Interviewer: How does a binder grip a site made mostly of loops, where exposed backbone lies among greasy and charged side chains? Our target is a phage tail protein from Planctomycetota, and our binder is a nanobody, numbered sequentially along its chain.

Target: MSSFPTLSVNPDAVGFQQEAATDPTLRNGFENGKVQTRAKFTSVPQKWSFNYSQLSNTDKELIETFERTTVRYGADSFTWVNPVDNASYTVKFGKLVVYTLEDSQQHEWNVQIEIVEV

Starting binder: EVQLLESGGGLVQAGDSLRLSCAASGRTKRVAYMGWFRQAPGKEREFVAAIDWSGDNTYYADSVKGRFTISRDNAKNTVYLQMNSLKPEDTAIYYCAALNNLNPNAARTLEEYNYWGQGTQVTVSS

The two are predicted to dock like this:
Amino acid sequence: MSSFPTLSVNPDAVGFQQEAATDPTLRNGFENGKVQTRAKFTSVPQKWSFNYSQLSNTDKELIETFERTTVRYGADSFTWVNPVDNASYTVKFGKLVVYTLEDSQQHEWNVQIEIVEV
Amino acid sequence: EVQLLESGGGLVQAGDSLRLSCAASGRTKRVAYMGWFRQAPGKEREFVAAIDWSGDNTYYADSVKGRFTISRDNAKNTVYLQMNSLKPEDTAIYYCAALNNLNPNAARTLEEYNYWGQGTQVTVSS
């Protein structure tokens, strides 16, 4: 299993978000008389959203190559170390990574990422 | 790069108060924590206080707890250290530092900080 690439910087603090990937309190979809408290749920999968501002072209290309080639956009899962708790999670990209050029003279990028626990 | 500019140091008497400021500029969006460290002559640089990017979480060394208050003004990208009830043992060069690491355990750890100001002298006479 691949790991998210090591970059020269950690993600921005501003806008770093964690939330449940699905709402565990939804009551729709009762199955065969079972209530929503099913024994097979041991934890709720998490989703993280974050970005890198003013990212170098080198670091941007590391992310881009990883997304495109290593994990085939969202097909493959990978290991990601959450910088908040230093714990490893098995995740996949929850949506396509967005690359925005912020400074064409400096070739600096804003890279927006969403990953989902699998 | 993150640039840090300290101000507010000086010579005061024991029991006095002093407020240090640290203005951050440059690539500040990646800064997760800002902190103050100090170094007395002949001693190792030591942690004093830190504050996260939101201002919600603050950390203090035991030796300053209750006397020093760290705060921030996000509109100005500026962090303050209010130092009350100063003692001669508070005499040191005070350094502002910034950390690009979201882990709260790193916020107290000298070796994790990689952006530093030039320091400002605080001298407390008896």

Designer: It has to satisfy the polar groups it buries while fitting the nonpolar ones. All structures and binding effects here are computed, not measured.

Interviewer: One candidate changes the binder's Arg27 to Tyr, Arg30 to Leu and Ala32 to Pro. On the target, Arg27 meets Gln54 and forms a salt bridge with Glu108, Arg30 meets Val9 and hydrogen-bonds to Gln54's backbone, and Ala32 grazes Ala13. Should it bind worse?

Designer: Yes, far worse, with no reliable pose predicted. Losing the arginines' polar bonds may explain it, though proline could also distort the loop.

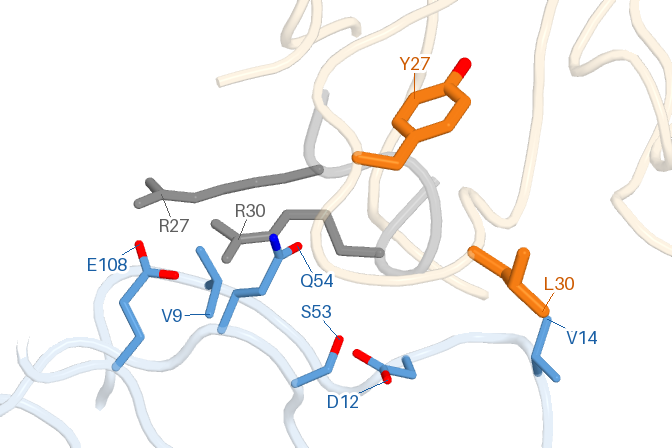
Arg30 to Leu and Arg27 to Tyr are laid onto the earlier pose, old side chains gray and new ones orange, with target residues including Val9, Gln54 and Glu108 in blue. Dashes in these pictures mark polar contacts in a single prediction; the discussion ignores those that don't recur across predictions.

Interviewer: Take Arg27 to Lys at that salt bridge, Val31 to Ile, where valine brushes target Ala13, and Thr109 to Arg, where there is no steady contact. Gain or loss?

Designer: A predicted gain, so all three carry forward. Lys27 keeps arginine's contacts, and the other two add none. Binder Lys29 now meets target Asp12 and pairs backbones with Val14, suggesting a better-seated CDR1 loop.

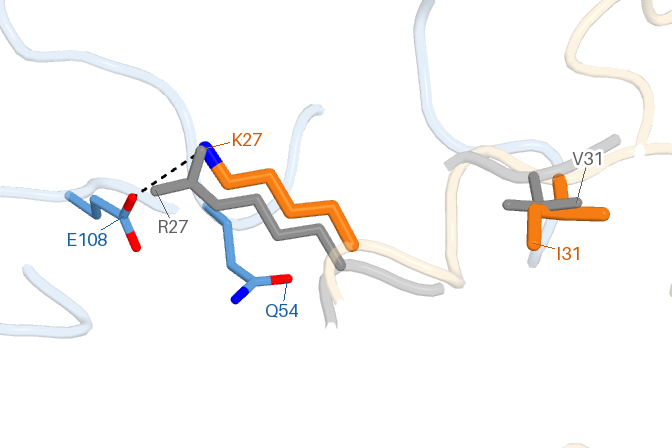
Arg27 to Lys and Val31 to Ile appear with target Gln54 and Glu108.

Interviewer: In CDR3, Leu102 nestles among target Ala13, Phe16, Pro83 and Val84, while Asn103 touches Val84 and bonds to its backbone. Does Leu102 to Trp with Asn103 to Met raise binding?

Designer: It doesn't; predicted binding falls steeply. No convincing pose emerges. Tryptophan may overfill that hydrophobic patch, and methionine lacks asparagine's hydrogen-bonding amide.

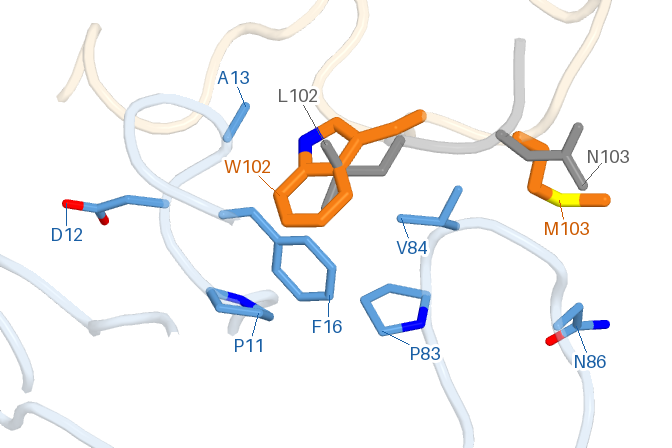
Leu102 to Trp and Asn103 to Met appear with target Phe16, Pro83 and Val84.

Interviewer: Arg30 holds target Val9 and the backbone of Ser53 and Gln54. Should Arg30 to Ala, with Leu102 to Phe and Asn103 to Tyr at that same patch, bind worse than the best design so far?

Designer: Yes, far worse in the prediction, and its placement is uncertain. Three contact residues change together, so none takes the blame alone.

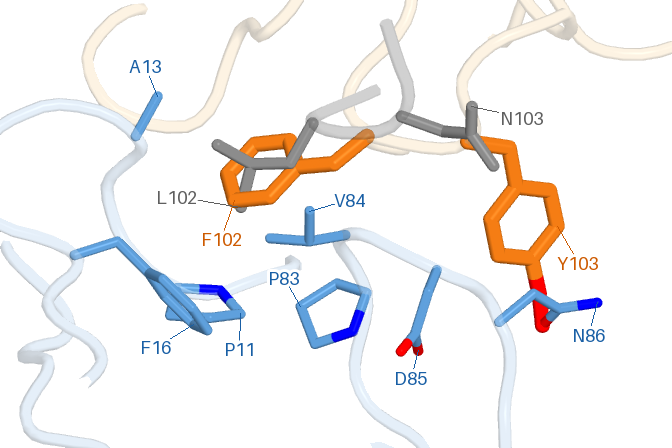
Leu102 to Phe and Asn103 to Tyr appear with target Phe16, Val84 and Asn86.

Interviewer: Lys27 pairs with target Glu108, and Pro104 skims Val84. Would Lys27 to Gln with Pro104 to Ile be a gain or a loss?

Designer: A large predicted loss. Ile104 still skims Val84 and Gln27 keeps Gln54, but the salt bridge disappears, as do Lys29's contacts. Positive charge at 27 probably matters.

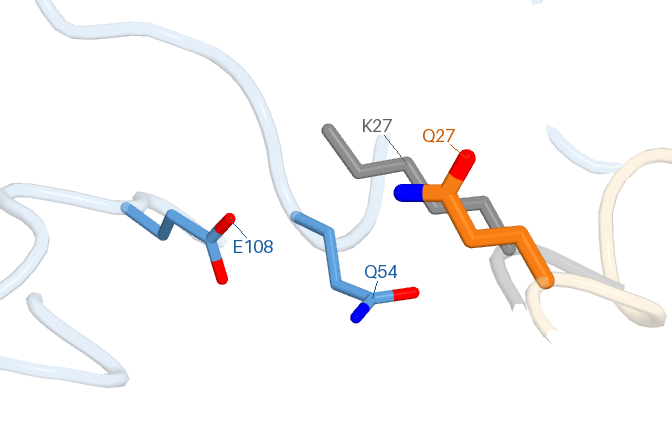
Lys27 to Gln appears with target Gln54 and Glu108.

Interviewer: Gly26 has no steady partner, while Asn103 bonds to target Val84. Say whether Gly26 to Ala with Asn103 to Tyr raises binding.

Designer: It doesn't; computed binding drops sharply. Ala26 adds no contact. Tyr103 pairs backbones with target Pro83 and lies against Asp85 and Asn86, which may not repay losing Val84. Replacing flexible glycine could also cost something.

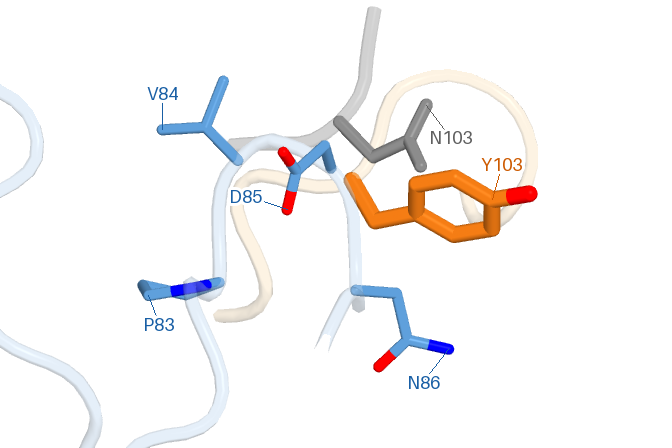
Asn103 to Tyr appears with target Pro83, Val84, Asp85 and Asn86.

Interviewer: In CDR2, Trp53 covers target Ala13 and Val14, and Ser54 has no lasting contact. Should Trp53 to Phe with Ser54 to Thr bind worse?

Designer: No, it is predicted to bind better, and both mutations stay. Phe53 covers the same residues, Thr54 remains unengaged, and binder Asn100 regains contacts with target Asn10 that were lost when Lys27 and its companions arrived. The smaller ring may fit more comfortably, though its effect isn't isolated.

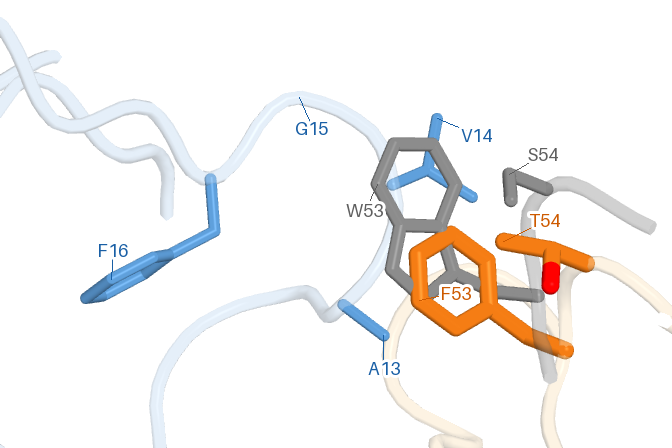
Trp53 to Phe and Ser54 to Thr appear with target Ala13 and Val14.

Interviewer: Asn101 grazes target Asn10 and Pro83, while Leu102 fills its patch and Asn103 bonds to Pro83 and Val84. Are Asn101 to Gln, Leu102 to Ala and Asn103 to Arg a gain or a loss?

Designer: A large predicted loss, without a dependable pose. Alanine probably leaves the hydrophobic patch underfilled, though either neighbor could contribute.

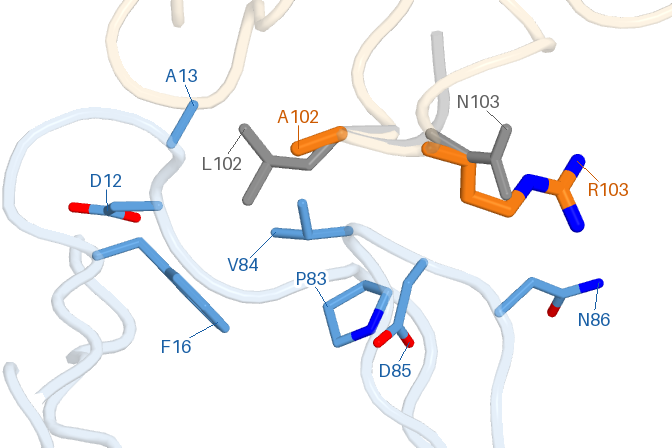
Leu102 to Ala and Asn103 to Arg appear with target Phe16, Pro83 and Val84.

Interviewer: Phe53 and Leu102 both press on target Ala13. Does Phe53 to Trp with Leu102 to Tyr raise binding?

Designer: No, modelled binding is far lower, and the pose is unresolved. Tryptophan is tolerated at 53 in earlier designs, so the likelier culprit is tyrosine's bulky, polar-tipped ring.

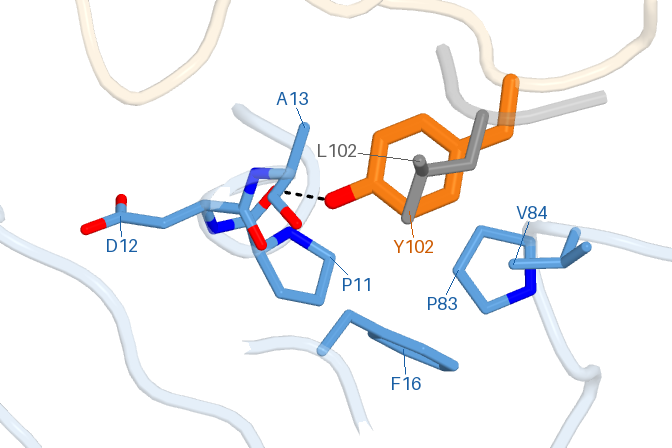
Leu102 to Tyr appears with target Ala13, Phe16, Pro83 and Val84.

Interviewer: Neither Asn57 nor Ala106 touches the target steadily. Should Asn57 to Ser with Ala106 to Leu bind worse?

Designer: No, better binding is predicted, making this the best design so far. Neither new residue engages the target, and Asn103 stops resting against target Val84, so the contacts don't explain the gain.

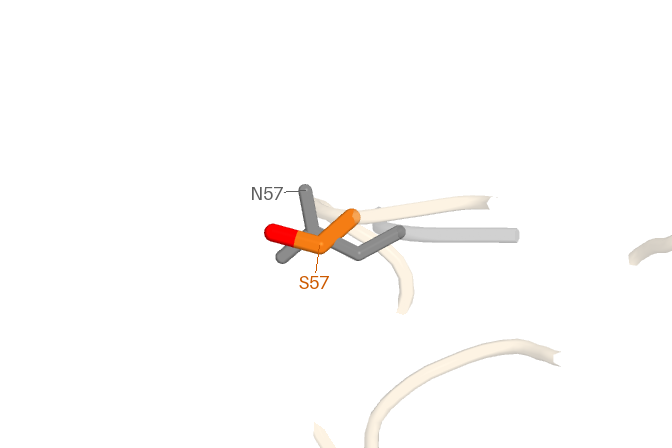
Asn57 to Ser appears with no target residue near enough to draw.

Interviewer: Leu102 still occupies its patch, and Asn103 pairs backbones with target Pro83. Leu102 to Phe with Asn103 to Ser: gain or loss?

Designer: A large computed loss. Phe102 keeps leucine's partners and adds target Pro11, Ser103 trades Pro83 for a hydrogen bond to Asn86, and Lys27 gains one to Gln54's backbone. Perhaps the ring displaces CDR3; added contacts needn't mean a better fit.

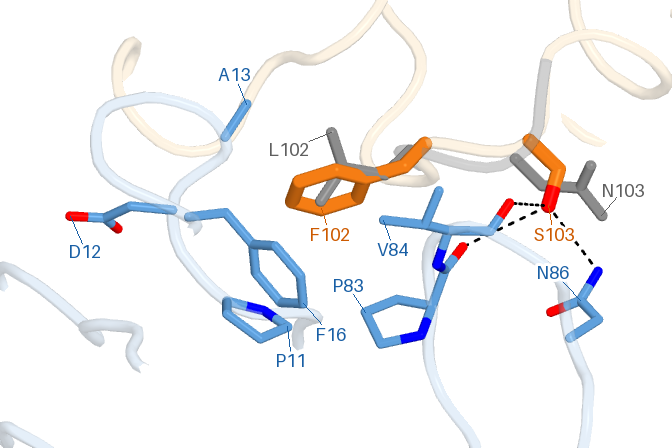
Leu102 to Phe and Asn103 to Ser appear with target Pro11, Pro83 and Asn86.

Interviewer: Lys29 lies against target Asp12 and Val14 and pairs backbones with Ala13 and Val14. Say whether Lys29 to Gly, with Asn103 to Asp beside target Pro83, raises binding.

Designer: It doesn't; expected binding falls heavily, with no trustworthy pose. Glycine may loosen the paired backbone, and aspartate may place charge unfavorably near target carbonyls.

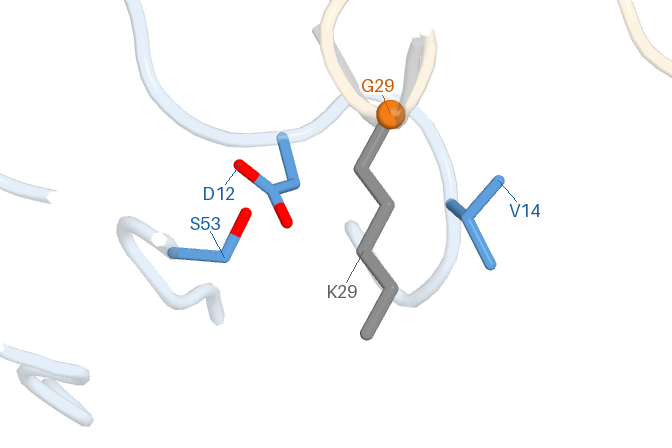
Lys29 to Gly appears with target Asp12, Val14 and Ser53.

Interviewer: Asn100's backbone bonds to target Asn10, while Phe53 and Leu102 share Ala13. Should Phe53 to Leu, Asn100 to Ile and Leu102 to Ile bind worse?

Designer: Yes, far worse by prediction, and no clear pose forms. Positions 53 and 102 stay greasy, so shape may matter, unless losing Asn100 is responsible.

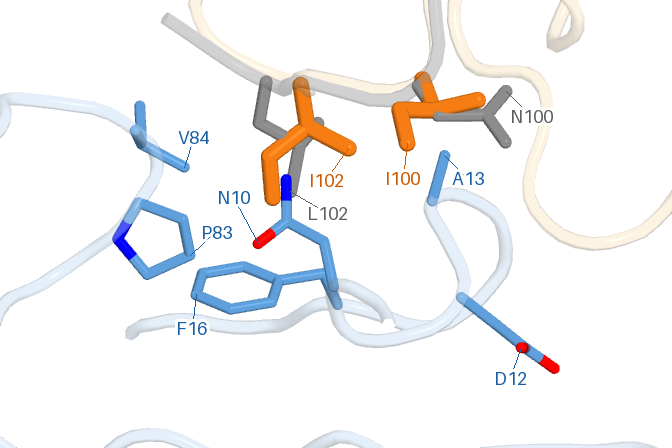
Leu102 to Ile and Asn100 to Ile appear with target Asn10, Ala13 and Phe16.

Interviewer: Arg30 now bonds to the target backbone at Asn10, Ser53 and Gln54, Phe53 covers Ala13 and Val14, and Pro104 brushes Val84. Would Arg30 to Tyr, Phe53 to Ile and Pro104 to Leu gain or lose?

Designer: They are predicted to lose heavily, leaving the placement uncertain. One plausible cause is that tyrosine cannot reproduce arginine's fan of hydrogen bonds.

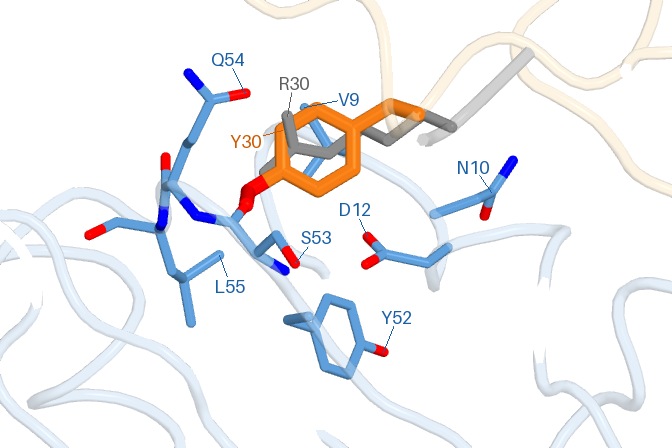
Arg30 to Tyr appears with target Val9, Asn10, Ser53 and Gln54.

Interviewer: Ala32 and Pro104 only graze target Ala13 and Val84, respectively. Does Ala32 to Arg with Pro104 to Met raise binding?

Designer: No, modelled binding drops steeply, without a credible pose. Arginine may lack room, or proline may be shaping CDR3.

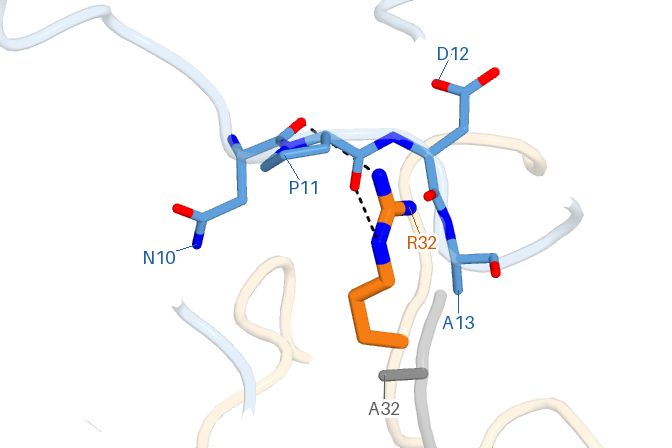
Ala32 to Arg appears with target Asn10, Pro11, Asp12 and Ala13.

Interviewer: Arg30 to Gly removes that backbone-binding side chain, and Asn101 to Asp alters a light contact with target Asn10 and Pro83. Should the pair bind worse?

Designer: Yes, far worse as computed, with no settled pose. That fits an anchoring role for Arg30, although the new negative charge could also hurt.

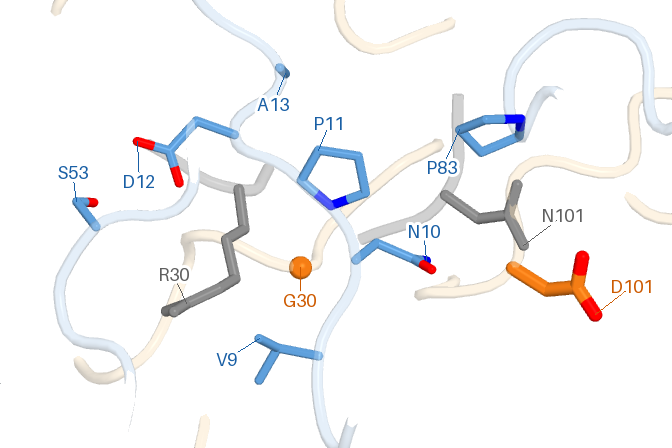
Arg30 to Gly and Asn101 to Asp appear with target Val9, Asn10, Ser53 and Pro83.

Interviewer: Consider Phe53 to Ile over target Ala13 and Val14, with Pro104 to Ala beside Val84. Gain or loss?

Designer: A predicted loss. Ala104 still grazes Val84, while Ile53 keeps Ala13 but loses Val14. A ring may span those two better, though removing proline could contribute.

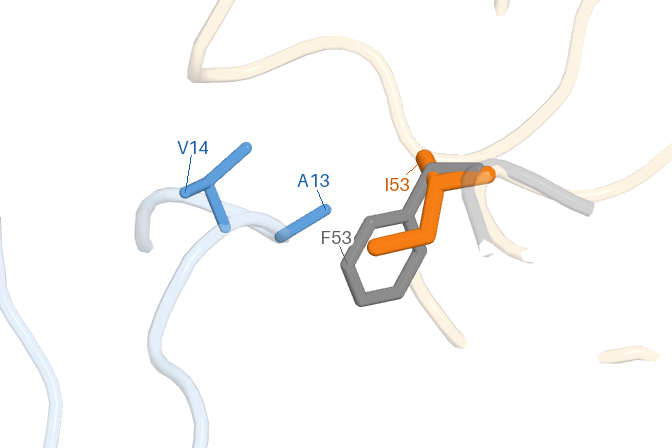
Phe53 to Ile appears with target Ala13 and Val14.

Interviewer: Which design is best overall?

Designer: The one combining Arg27 to Lys, Val31 to Ile, Trp53 to Phe, Ser54 to Thr, Asn57 to Ser, Ala106 to Leu and Thr109 to Arg. It is predicted to bind far better than the start, with a confidently modelled interface.

Its sequence: EVQLLESGGGLVQAGDSLRLSCAASGKTKRIAYMGWFRQAPGKEREFVAAIDFTGDSTYYADSVKGRFTISRDNAKNTVYLQMNSLKPEDTAIYYCAALNNLNPNLARRLEEYNYWGQGTQVTVSS

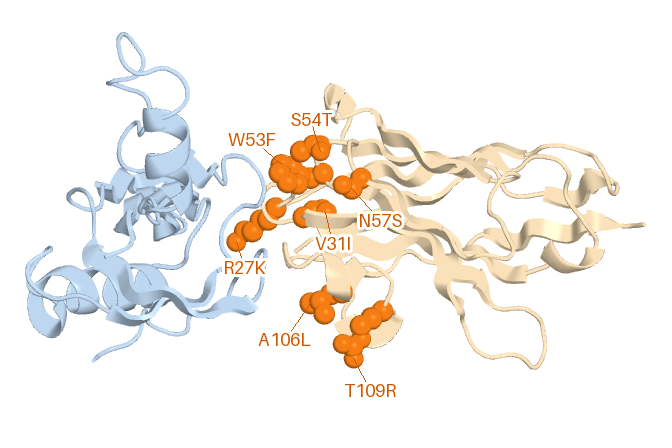
The final complex shows the target in pale blue, the binder in pale orange and the changed side chains as orange spheres.

Interviewer: What does this target want from a binder?

Designer: In CDR1, the predictions favor a positive residue at 27 facing target Glu108, Lys29 pairing backbones with target Ala13 and Val14, and Arg30 donating hydrogen bonds to the target's backbone. They favor an aromatic ring at 53 over target Ala13 and Val14, and leucine at 102 among target Ala13, Phe16, Pro83 and Val84. Around that leucine, the binder's Asn100 and Asn103 use their backbones to hold target Asn10 and Pro83.

They disfavor neutralizing 27, stripping the side chains from 29 or 30, and replacing Leu102, Asn103 or the lightly touching Ala32 and Pro104. Because every candidate combines mutations, each single-position preference remains an inference.